# A helical minibinder on a VapC family toxin

The binder covers a mostly helical patch on its target, a VapC family toxin from a type II toxin-antitoxin system. Leucines, isoleucines and phenylalanines form a hydrophobic floor, bordered on one side by a run of acidic side chains.

Target sequence: MITAIDTNILLDILIPDETYLTSSKKILNEYLSKGQLIICELVYAELATQFSDEQELHDFFSDTGIRMMPSNKEVLYRAGKAWKEYVRNRKVALECSNCGKAIPVTCPECKSAVKFRQHIISDFIIGAHALVYAKLLLTRDRGFYKTYFKDLKLAG

Starting binder: GMERVLERVRELHDELRRKAGNIPEPAARRLKSIFLWVAESQGYTLEQAEALVRERFAGAAARA

Here is the predicted structure of the unmutated complex.
Amino acid sequence: MITAIDTNILLDILIPDETYLTSSKKILNEYLSKGQLIICELVYAELATQFSDEQELHDFFSDTGIRMMPSNKEVLYRAGKAWKEYVRNRKVALECSNCGKAIPVTCPECKSAVKFRQHIISDFIIGAHALVYAKLLLTRDRGFYKTYFKDLKLAG
Amino acid sequence: GMERVLERVRELHDELRRKAGNIPEPAARRLKSIFLWVAESQGYTLEQAEALVRERFAGAAARA
Repeated sequence: MITAIDTNILLDILIPDETYLTSSKKILNEYLSKGQLIICELVYAELATQFSDEQELHDFFSDTGIRMMPSNKEVLYRAGKAWKEYVRNRKVALECSNCGKAIPVTCPECKSAVKFRQHIISDFIIGAHALVYAKLLLTRDRGFYKTYFKDLKLAG
Repeated sequence: GMERVLERVRELHDELRRKAGNIPEPAARRLKSIFLWVAESQGYTLEQAEALVRERFAGAAARA
């Protein structure tokens, strides 16, 4: 079984994040026992921020058995299509992190509504990569992936 | 398995000390966290893994 990992699950180990460390370790160990853990190149780049040099990062993958699998053209195409759908349908207002209500903001200079982009193309590449290579993604961001990658199985 | 992982964690810790004098606290926490996860994935209990880390890390840190 091949399982893809979102950045946040691994950051819970690497920081470490005391709130999520135990649960993220448990889910990682469960799926490691079932097969291969993989990440895409964007997760790799994000993880690089946690290490002081590339050798530390390489040693992390060697010691854990996590494999980076670069996105192919099919992944990139699917990500672009999903992102186009998101951009077409997205809210243009800031959303409250606690209750989800839209908070309108206007520019004081020109009175235009300030548009907020809550997701970027990298989020869509992570989802498309998991859908093509793994069919299961470990993440704590279930709502986003359920919306744009409905055939993608999620855990975490 | 476990002994190889512990040796790599020790080697990295020693390299960071040479470059910076003392291993930075975030890097030390990261190395410990990685080792504990790998040890648990290979069947060690958390208590067993922590004991090995204490033996290896505390000795290095105490000799500042």

Every structure and outcome here is a computed prediction, with no laboratory measurement behind it.

At the start, the binder's second helix lays I34 and W37 on the floor. Along that helix, R30 pairs with target E56, S33 hydrogen-bonds to the backbone of target I13, and E40 pairs with target K25. The first helix adds salt bridges from R8 to target D59 and D63, and from K19 to target D53. Each round mutates the current lead, meaning the best binder so far.

## The second helix and the acidic rim

Round 1. From what the model says, A27->R + Q42->K likely enhances binding greatly. Neither original residue has a steady contact. R27 now hydrogen-bonds to target S52 and forms a salt bridge with target E56, while K42 bonds to the backbone of target T64. The binder shifts: R30 gains a hydrogen bond to target S52, L31 and V38 meet target E56 and D63 respectively, and R8 loses its salt bridges. Added positive charge plausibly suits the acidic rim. Both mutations carry forward.

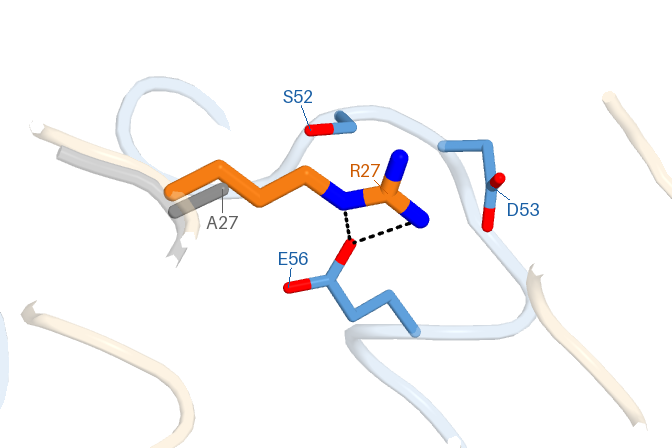
A27->R beside target S52, D53 and E56, with the old side chain gray, the new one orange and target residues blue. Throughout, dashed lines are the polar contacts of just the one model drawn; a bond that most other predictions lack is treated as absent in the text.

Round 2. When it comes to R29->H + I34->N, predicted binding gets much worse. Position 29 only grazes target I15 and P16 either way. I34 rests against target L14, F51 and F60, whereas N34 keeps only F60, and binder R27 and R30 lose their bonds to target S52. A polar amide probably fits this greasy spot poorly. The current lead stands.

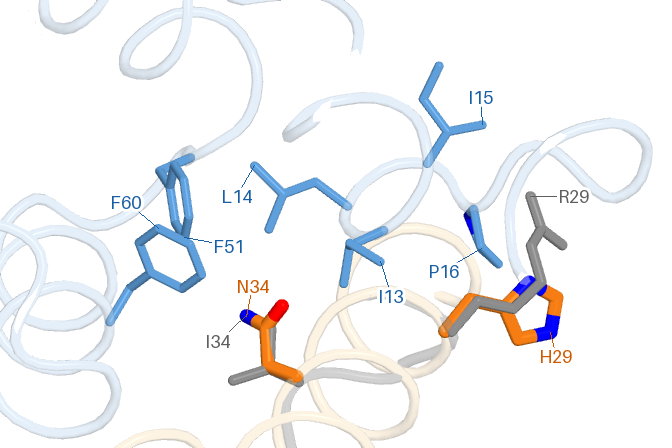
I34->N + R29->H with target I13, L14, I15, P16, F51 and F60.

Round 3. The K42->A + R56->K variant is expected to bind the target far worse. Alanine gives up the bond to target T64. On the third helix, R56 bridges target D59 and D63, but K56 holds neither, and the bonds to target S52 also disappear. Lysine preserves the charge, so arginine's reach and forked tip may matter here.

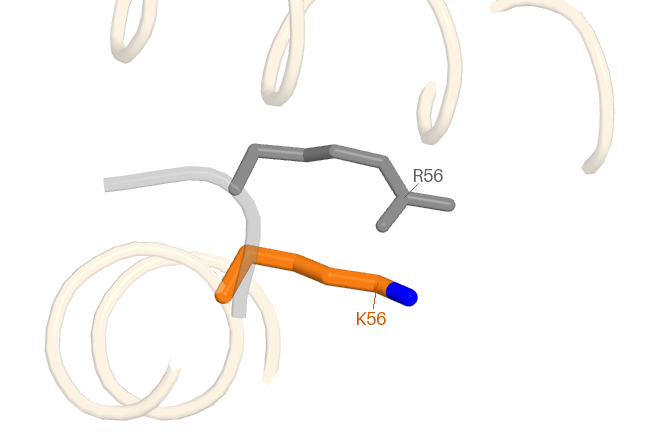
R56->K with the old binder laid onto the new pose and no target residue close enough to draw.

Round 4. For the E40->Y + R63->Y variant, computed affinity declines sharply. In the current lead, E40 merely brushes target K25, while R63 lies against target Q55 and pairs with target D53. The model cannot place the variant reliably, so losing that charge pair is only a possible explanation.

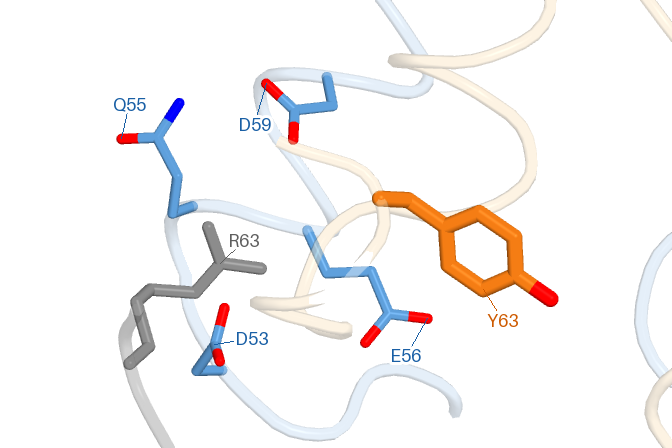
R63->Y near target D53, Q55, E56 and D59, with the variant laid onto the earlier design's pose.

## The floor around target I13

Round 5. The model suggests that R18->K + S33->G greatly diminishes binding. Position 18 has no steady contact before or after. S33 bonds to the backbone of target I13 and touches target P16; glycine does neither, and binder R27 loses its bond to target S52. Removing the hydroxyl and loosening the helix could both contribute.

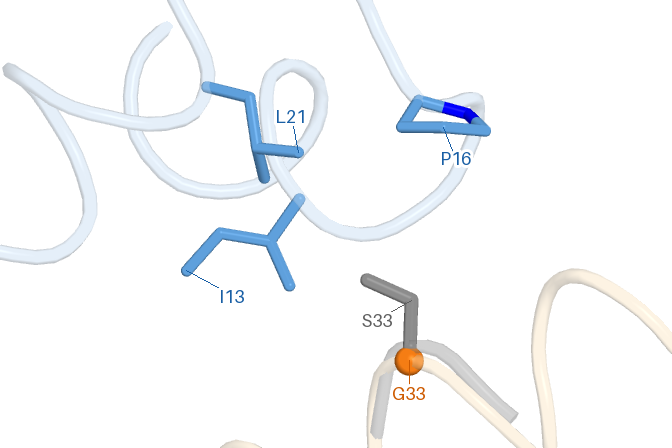
S33->G with target I13, P16 and L21.

Round 6. With R30->M + W37->H, modelled binding gets much worse. M30 still lies against target L14 and F51 but loses arginine's polar links to target Q50, S52 and E56. W37 spans target L10, I13, K25, L28, F60 and T64 and hydrogen-bonds to target N29, whereas the smaller histidine only skims that pocket. Either loss could explain the drop.

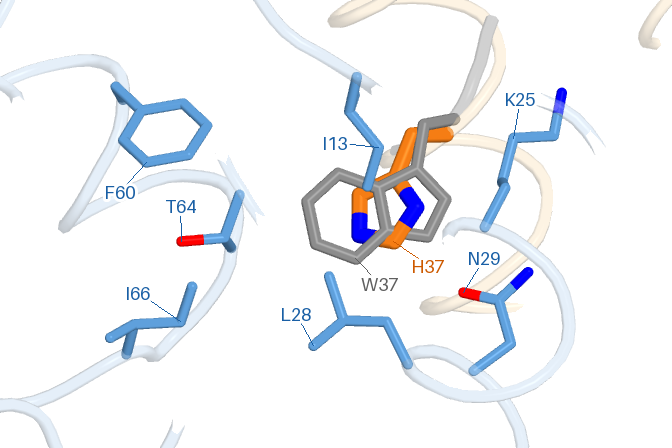
W37->H among target I13, K25, L28, N29, F60, T64 and I66.

Round 7. The S33->M + K42->N variant is predicted to bind far worse. The original residues each hydrogen-bond to the target backbone, at I13 and T64 respectively. Methionine lacks a hydroxyl and asparagine lacks lysine's reach, but the variant's placement is too uncertain to show what either does.

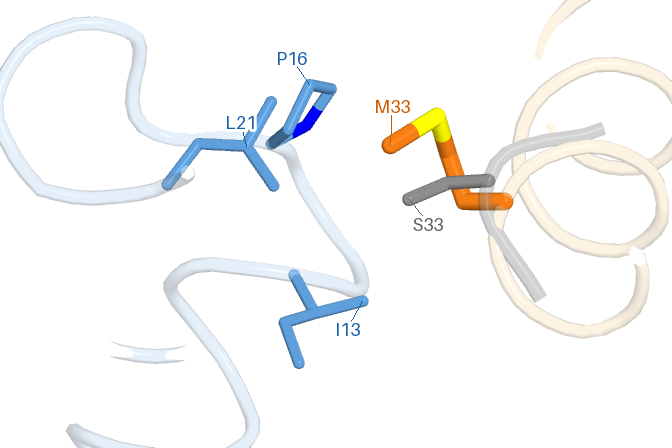
S33->M beside target I13, P16 and L21.

## The charges at target E56, D59 and D63

Round 8. For R27->E + K42->Y, predicted affinity falls steeply. The mutations replace the residues that hold target S52 and E56 at one end and target T64 at the other, and no trustworthy pose emerges. Glutamate may be repelled by target D53 and E56, though tyrosine could share the blame.

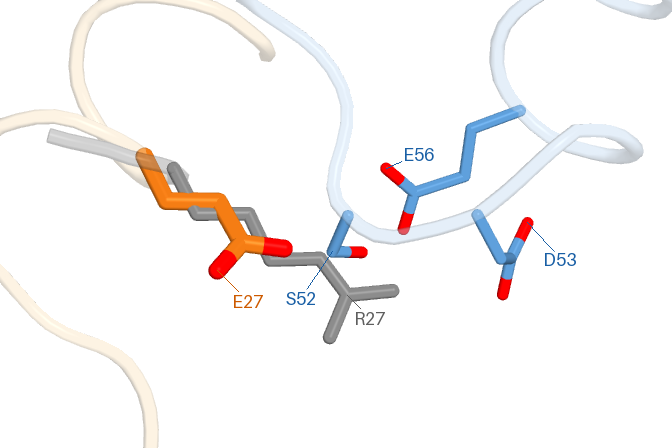
R27->E near target S52, D53 and E56.

Round 9. According to the model, E40->D + R56->M likely diminishes binding. Position 40 trades a faint contact with target K25 for one with target N29. M56 rests against target E56 and D59 but cannot replace the salt bridges to D59 and D63, and the bonds to target S52 vanish. Packing alone seems a poor substitute for charge pairing here.

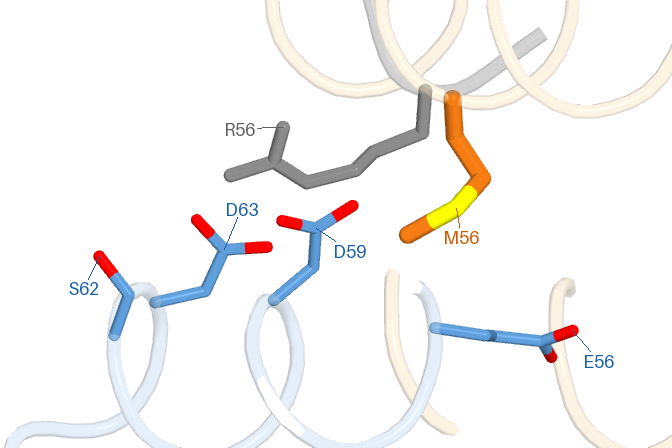
R56->M with target E56, D59, S62 and D63.

## The pocket beside target N29

Round 10. Turning to W37->F + L46->E, computed binding gets much worse. F37 touches target K25, L28, N29 and T64, but loses target L10, I13 and F60 and cannot donate tryptophan's hydrogen bond. E46 grazes target K25, where leucine had no steady contact. Binder V5 and R8 gain contacts on the acidic rim, apparently without compensating.

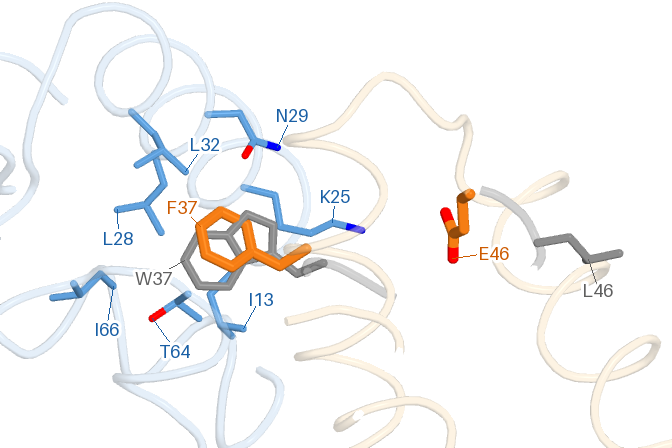
W37->F + L46->E with target I13, K25, L28, N29, L32, T64 and I66.

Round 11. The W37->F + K42->Y variant binds far worse in the prediction. F37 keeps target I13 this time, yet again lacks target L10, F60 and the bond to N29. Y42 lets go of target T64. Binder R8 regains a salt bridge to target D63, while the bonds to target S52 break. A smaller aromatic ring appears insufficient, although neither phenylalanine variant isolates it.

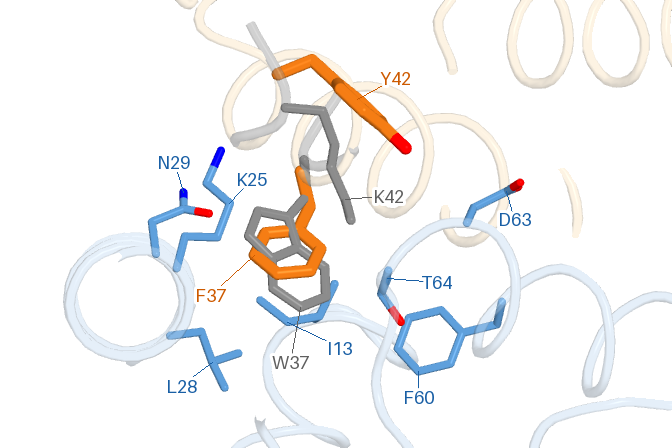
W37->F + K42->Y with target I13, K25, L28, N29, F60, D63 and T64.

## Along the face of the second helix

Round 12. For the R30->L + V38->Y variant, modelled affinity declines heavily. R30 normally ties together target Q50, S52 and E56, and V38 sits against target D63. Leucine cannot make those polar bonds and tyrosine may crowd the interface, but without a dependable pose both explanations remain conjecture.

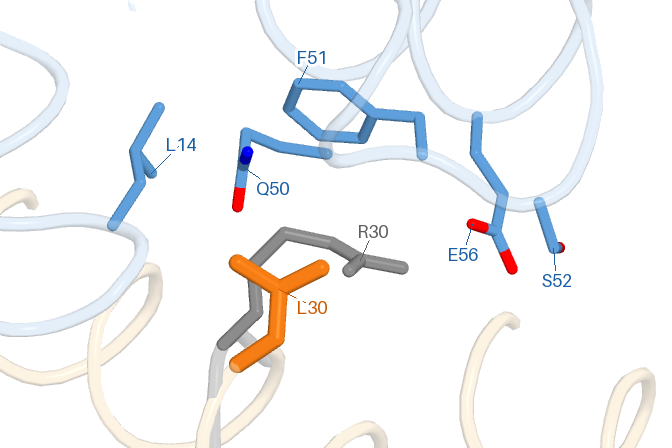
R30->L among target L14, Q50, F51, S52 and E56.

Round 13. From what the model says, L31->F + S33->N likely weakens binding a great deal. F31 touches target E56 as leucine does, and N33 keeps the backbone bond to target I13 while losing target P16. Binder R27 and R30 also lose their bonds to target S52. The modest local changes do not fully explain so large a drop.

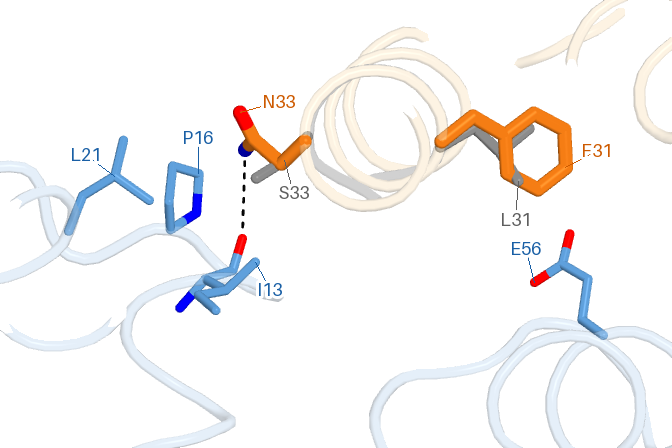
S33->N + L31->F with target I13, P16, L21 and E56.

Round 14. When it comes to W37->I + R56->Y, predicted binding gets far worse. The pair removes both the broad ring in the pocket and the charge facing target D59 and D63. The model finds no convincing arrangement for the complex, so the new contacts are unknown.

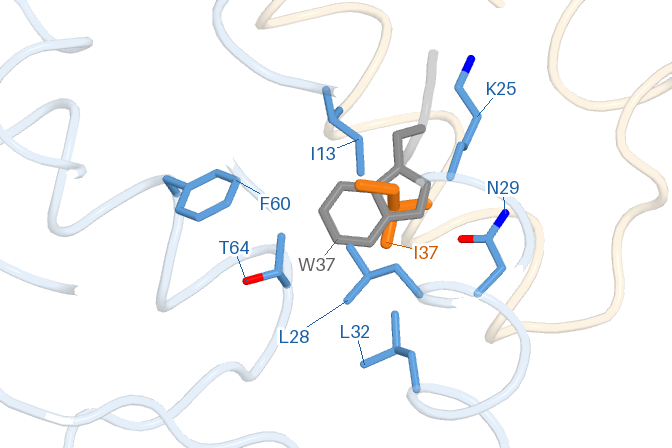
W37->I among target I13, K25, L28, N29, L32, F60 and T64.

Round 15. The V38->L + K42->G variant is expected to bind worse. L38 keeps target D63 and also reaches target T64, but G42 abandons the backbone bond there. Binder L31 slips off target E56, and binder I34 off target F51. The larger side chain may nudge the helix, or glycine may cost more than leucine adds.

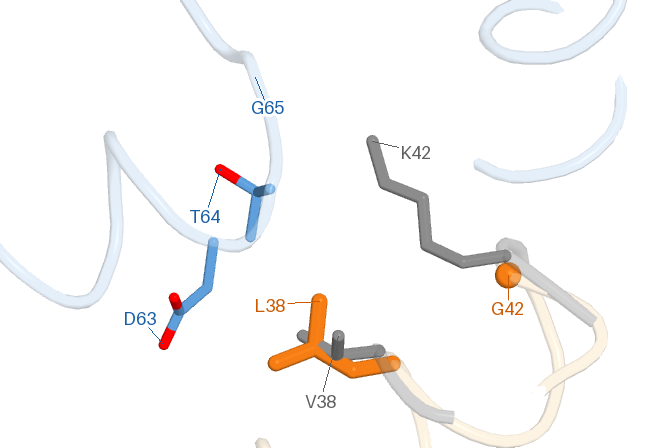
V38->L + K42->G beside target D63, T64 and G65.

Round 16. For R27->H + S33->L, computed affinity declines. H27 hydrogen-bonds to target S52 and E56 but forms no salt bridge. L33 touches target P16 without bonding to target I13, and binder R30 loses its links to target S52 and E56. The thinner polar network is a plausible cause. The current lead is still the round 1 design.

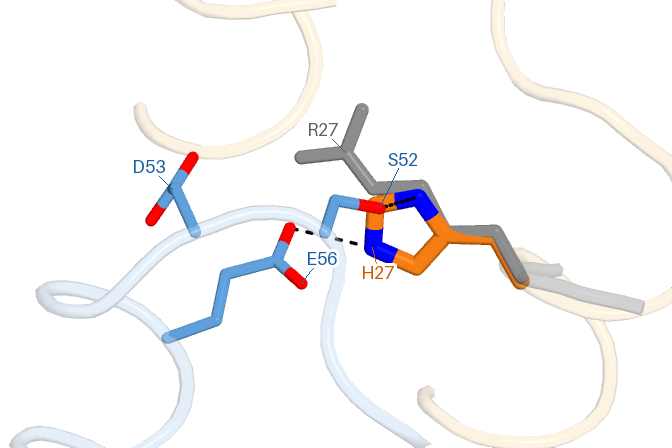
R27->H with target S52, D53 and E56.

## The edges at target L32 and D53

Round 17. The model indicates that S41->A + F57->V likely enhances binding. A41, like serine, only brushes target N29 and L32, and position 57 has no steady contact in either form. Binder I34 even loses target F51, so the contacts do not explain the gain. Alanine's preference for helices or altered packing within the binder might contribute. Both mutations join the current lead.

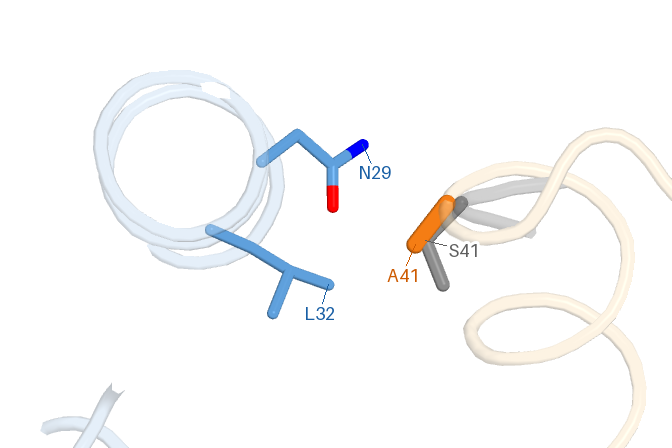
S41->A beside target N29 and L32.

Round 18. With R30->E + R63->H, modelled binding gets much worse. E30 stays against target L14 and F51 but loses the polar links to target Q50, S52 and E56. H63 exchanges the salt bridge to target D53 for a hydrogen bond and leaves target Q55. Binder R27 also loses a salt bridge to D53 that it makes in the current lead. Removing positive charge beside this acidic stretch is the likely cost.

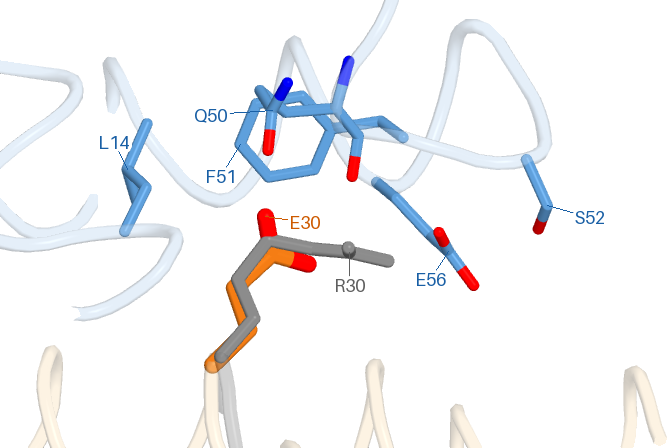
R30->E among target L14, Q50, F51, S52 and E56.

Round 19. The R29->E + R63->Y variant is predicted to bind worse. E29 loses a glancing contact with target I15 and P16. Y63 only skims target D53, giving up the salt bridge and the contact with target Q55, while binder V38 gains target T64. The result fits a preference for positive charge at position 63, though that mutation is never tested alone. Neither mutation is kept.

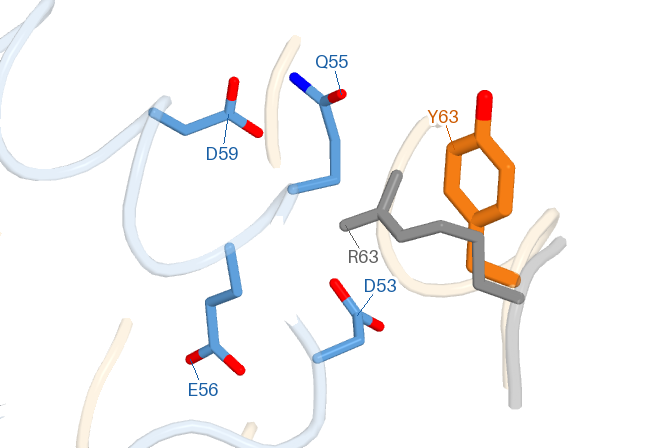
R63->Y near target D53, Q55, E56 and D59.

## The whole interface

The best design is the round 17 lead, carrying A27->R + S41->A + Q42->K + F57->V. It is predicted to bind far better than the starting binder, with a confidently modelled interface.

Final binder: GMERVLERVRELHDELRRKAGNIPEPRARRLKSIFLWVAEAKGYTLEQAEALVRERVAGAAARA

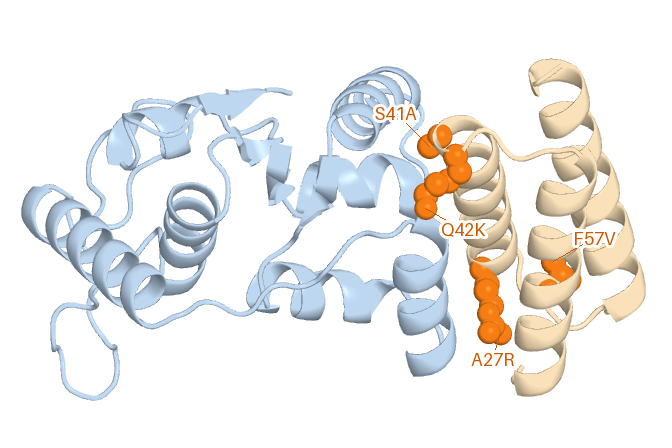
The final complex, with the target pale blue, the binder pale orange and side chains that differ from the start as orange spheres.

Because every round pairs two mutations, preferences at single positions are inferences. On the hydrophobic floor, the predictions favor tryptophan at binder position 37, where it covers the pocket and hydrogen-bonds to target N29. They also favor a hydrophobic residue such as isoleucine at 34, against target L14 and F60, and a small hydrogen-bonding serine at 33, beside the backbone of target I13.

On the acidic rim, they favor arginines. Binder R27 pairs with target D53 and E56, R30 links target Q50, S52 and E56, R56 bridges target D59 and D63, and R63 pairs with target D53. Binder L31, V38 and L52 add packing along that rim, and lysine is favored at 42, beside target T64. A41 and V57 are worth keeping together in the binder, although their role is unexplained.

The predictions disfavor shrinking the ring at 37, making 34 polar, and either enlarging or removing the side chain at 33. They also argue against neutral or acidic replacements for the positive residues facing the rim, and at 56 even lysine fails to keep arginine's modelled contacts.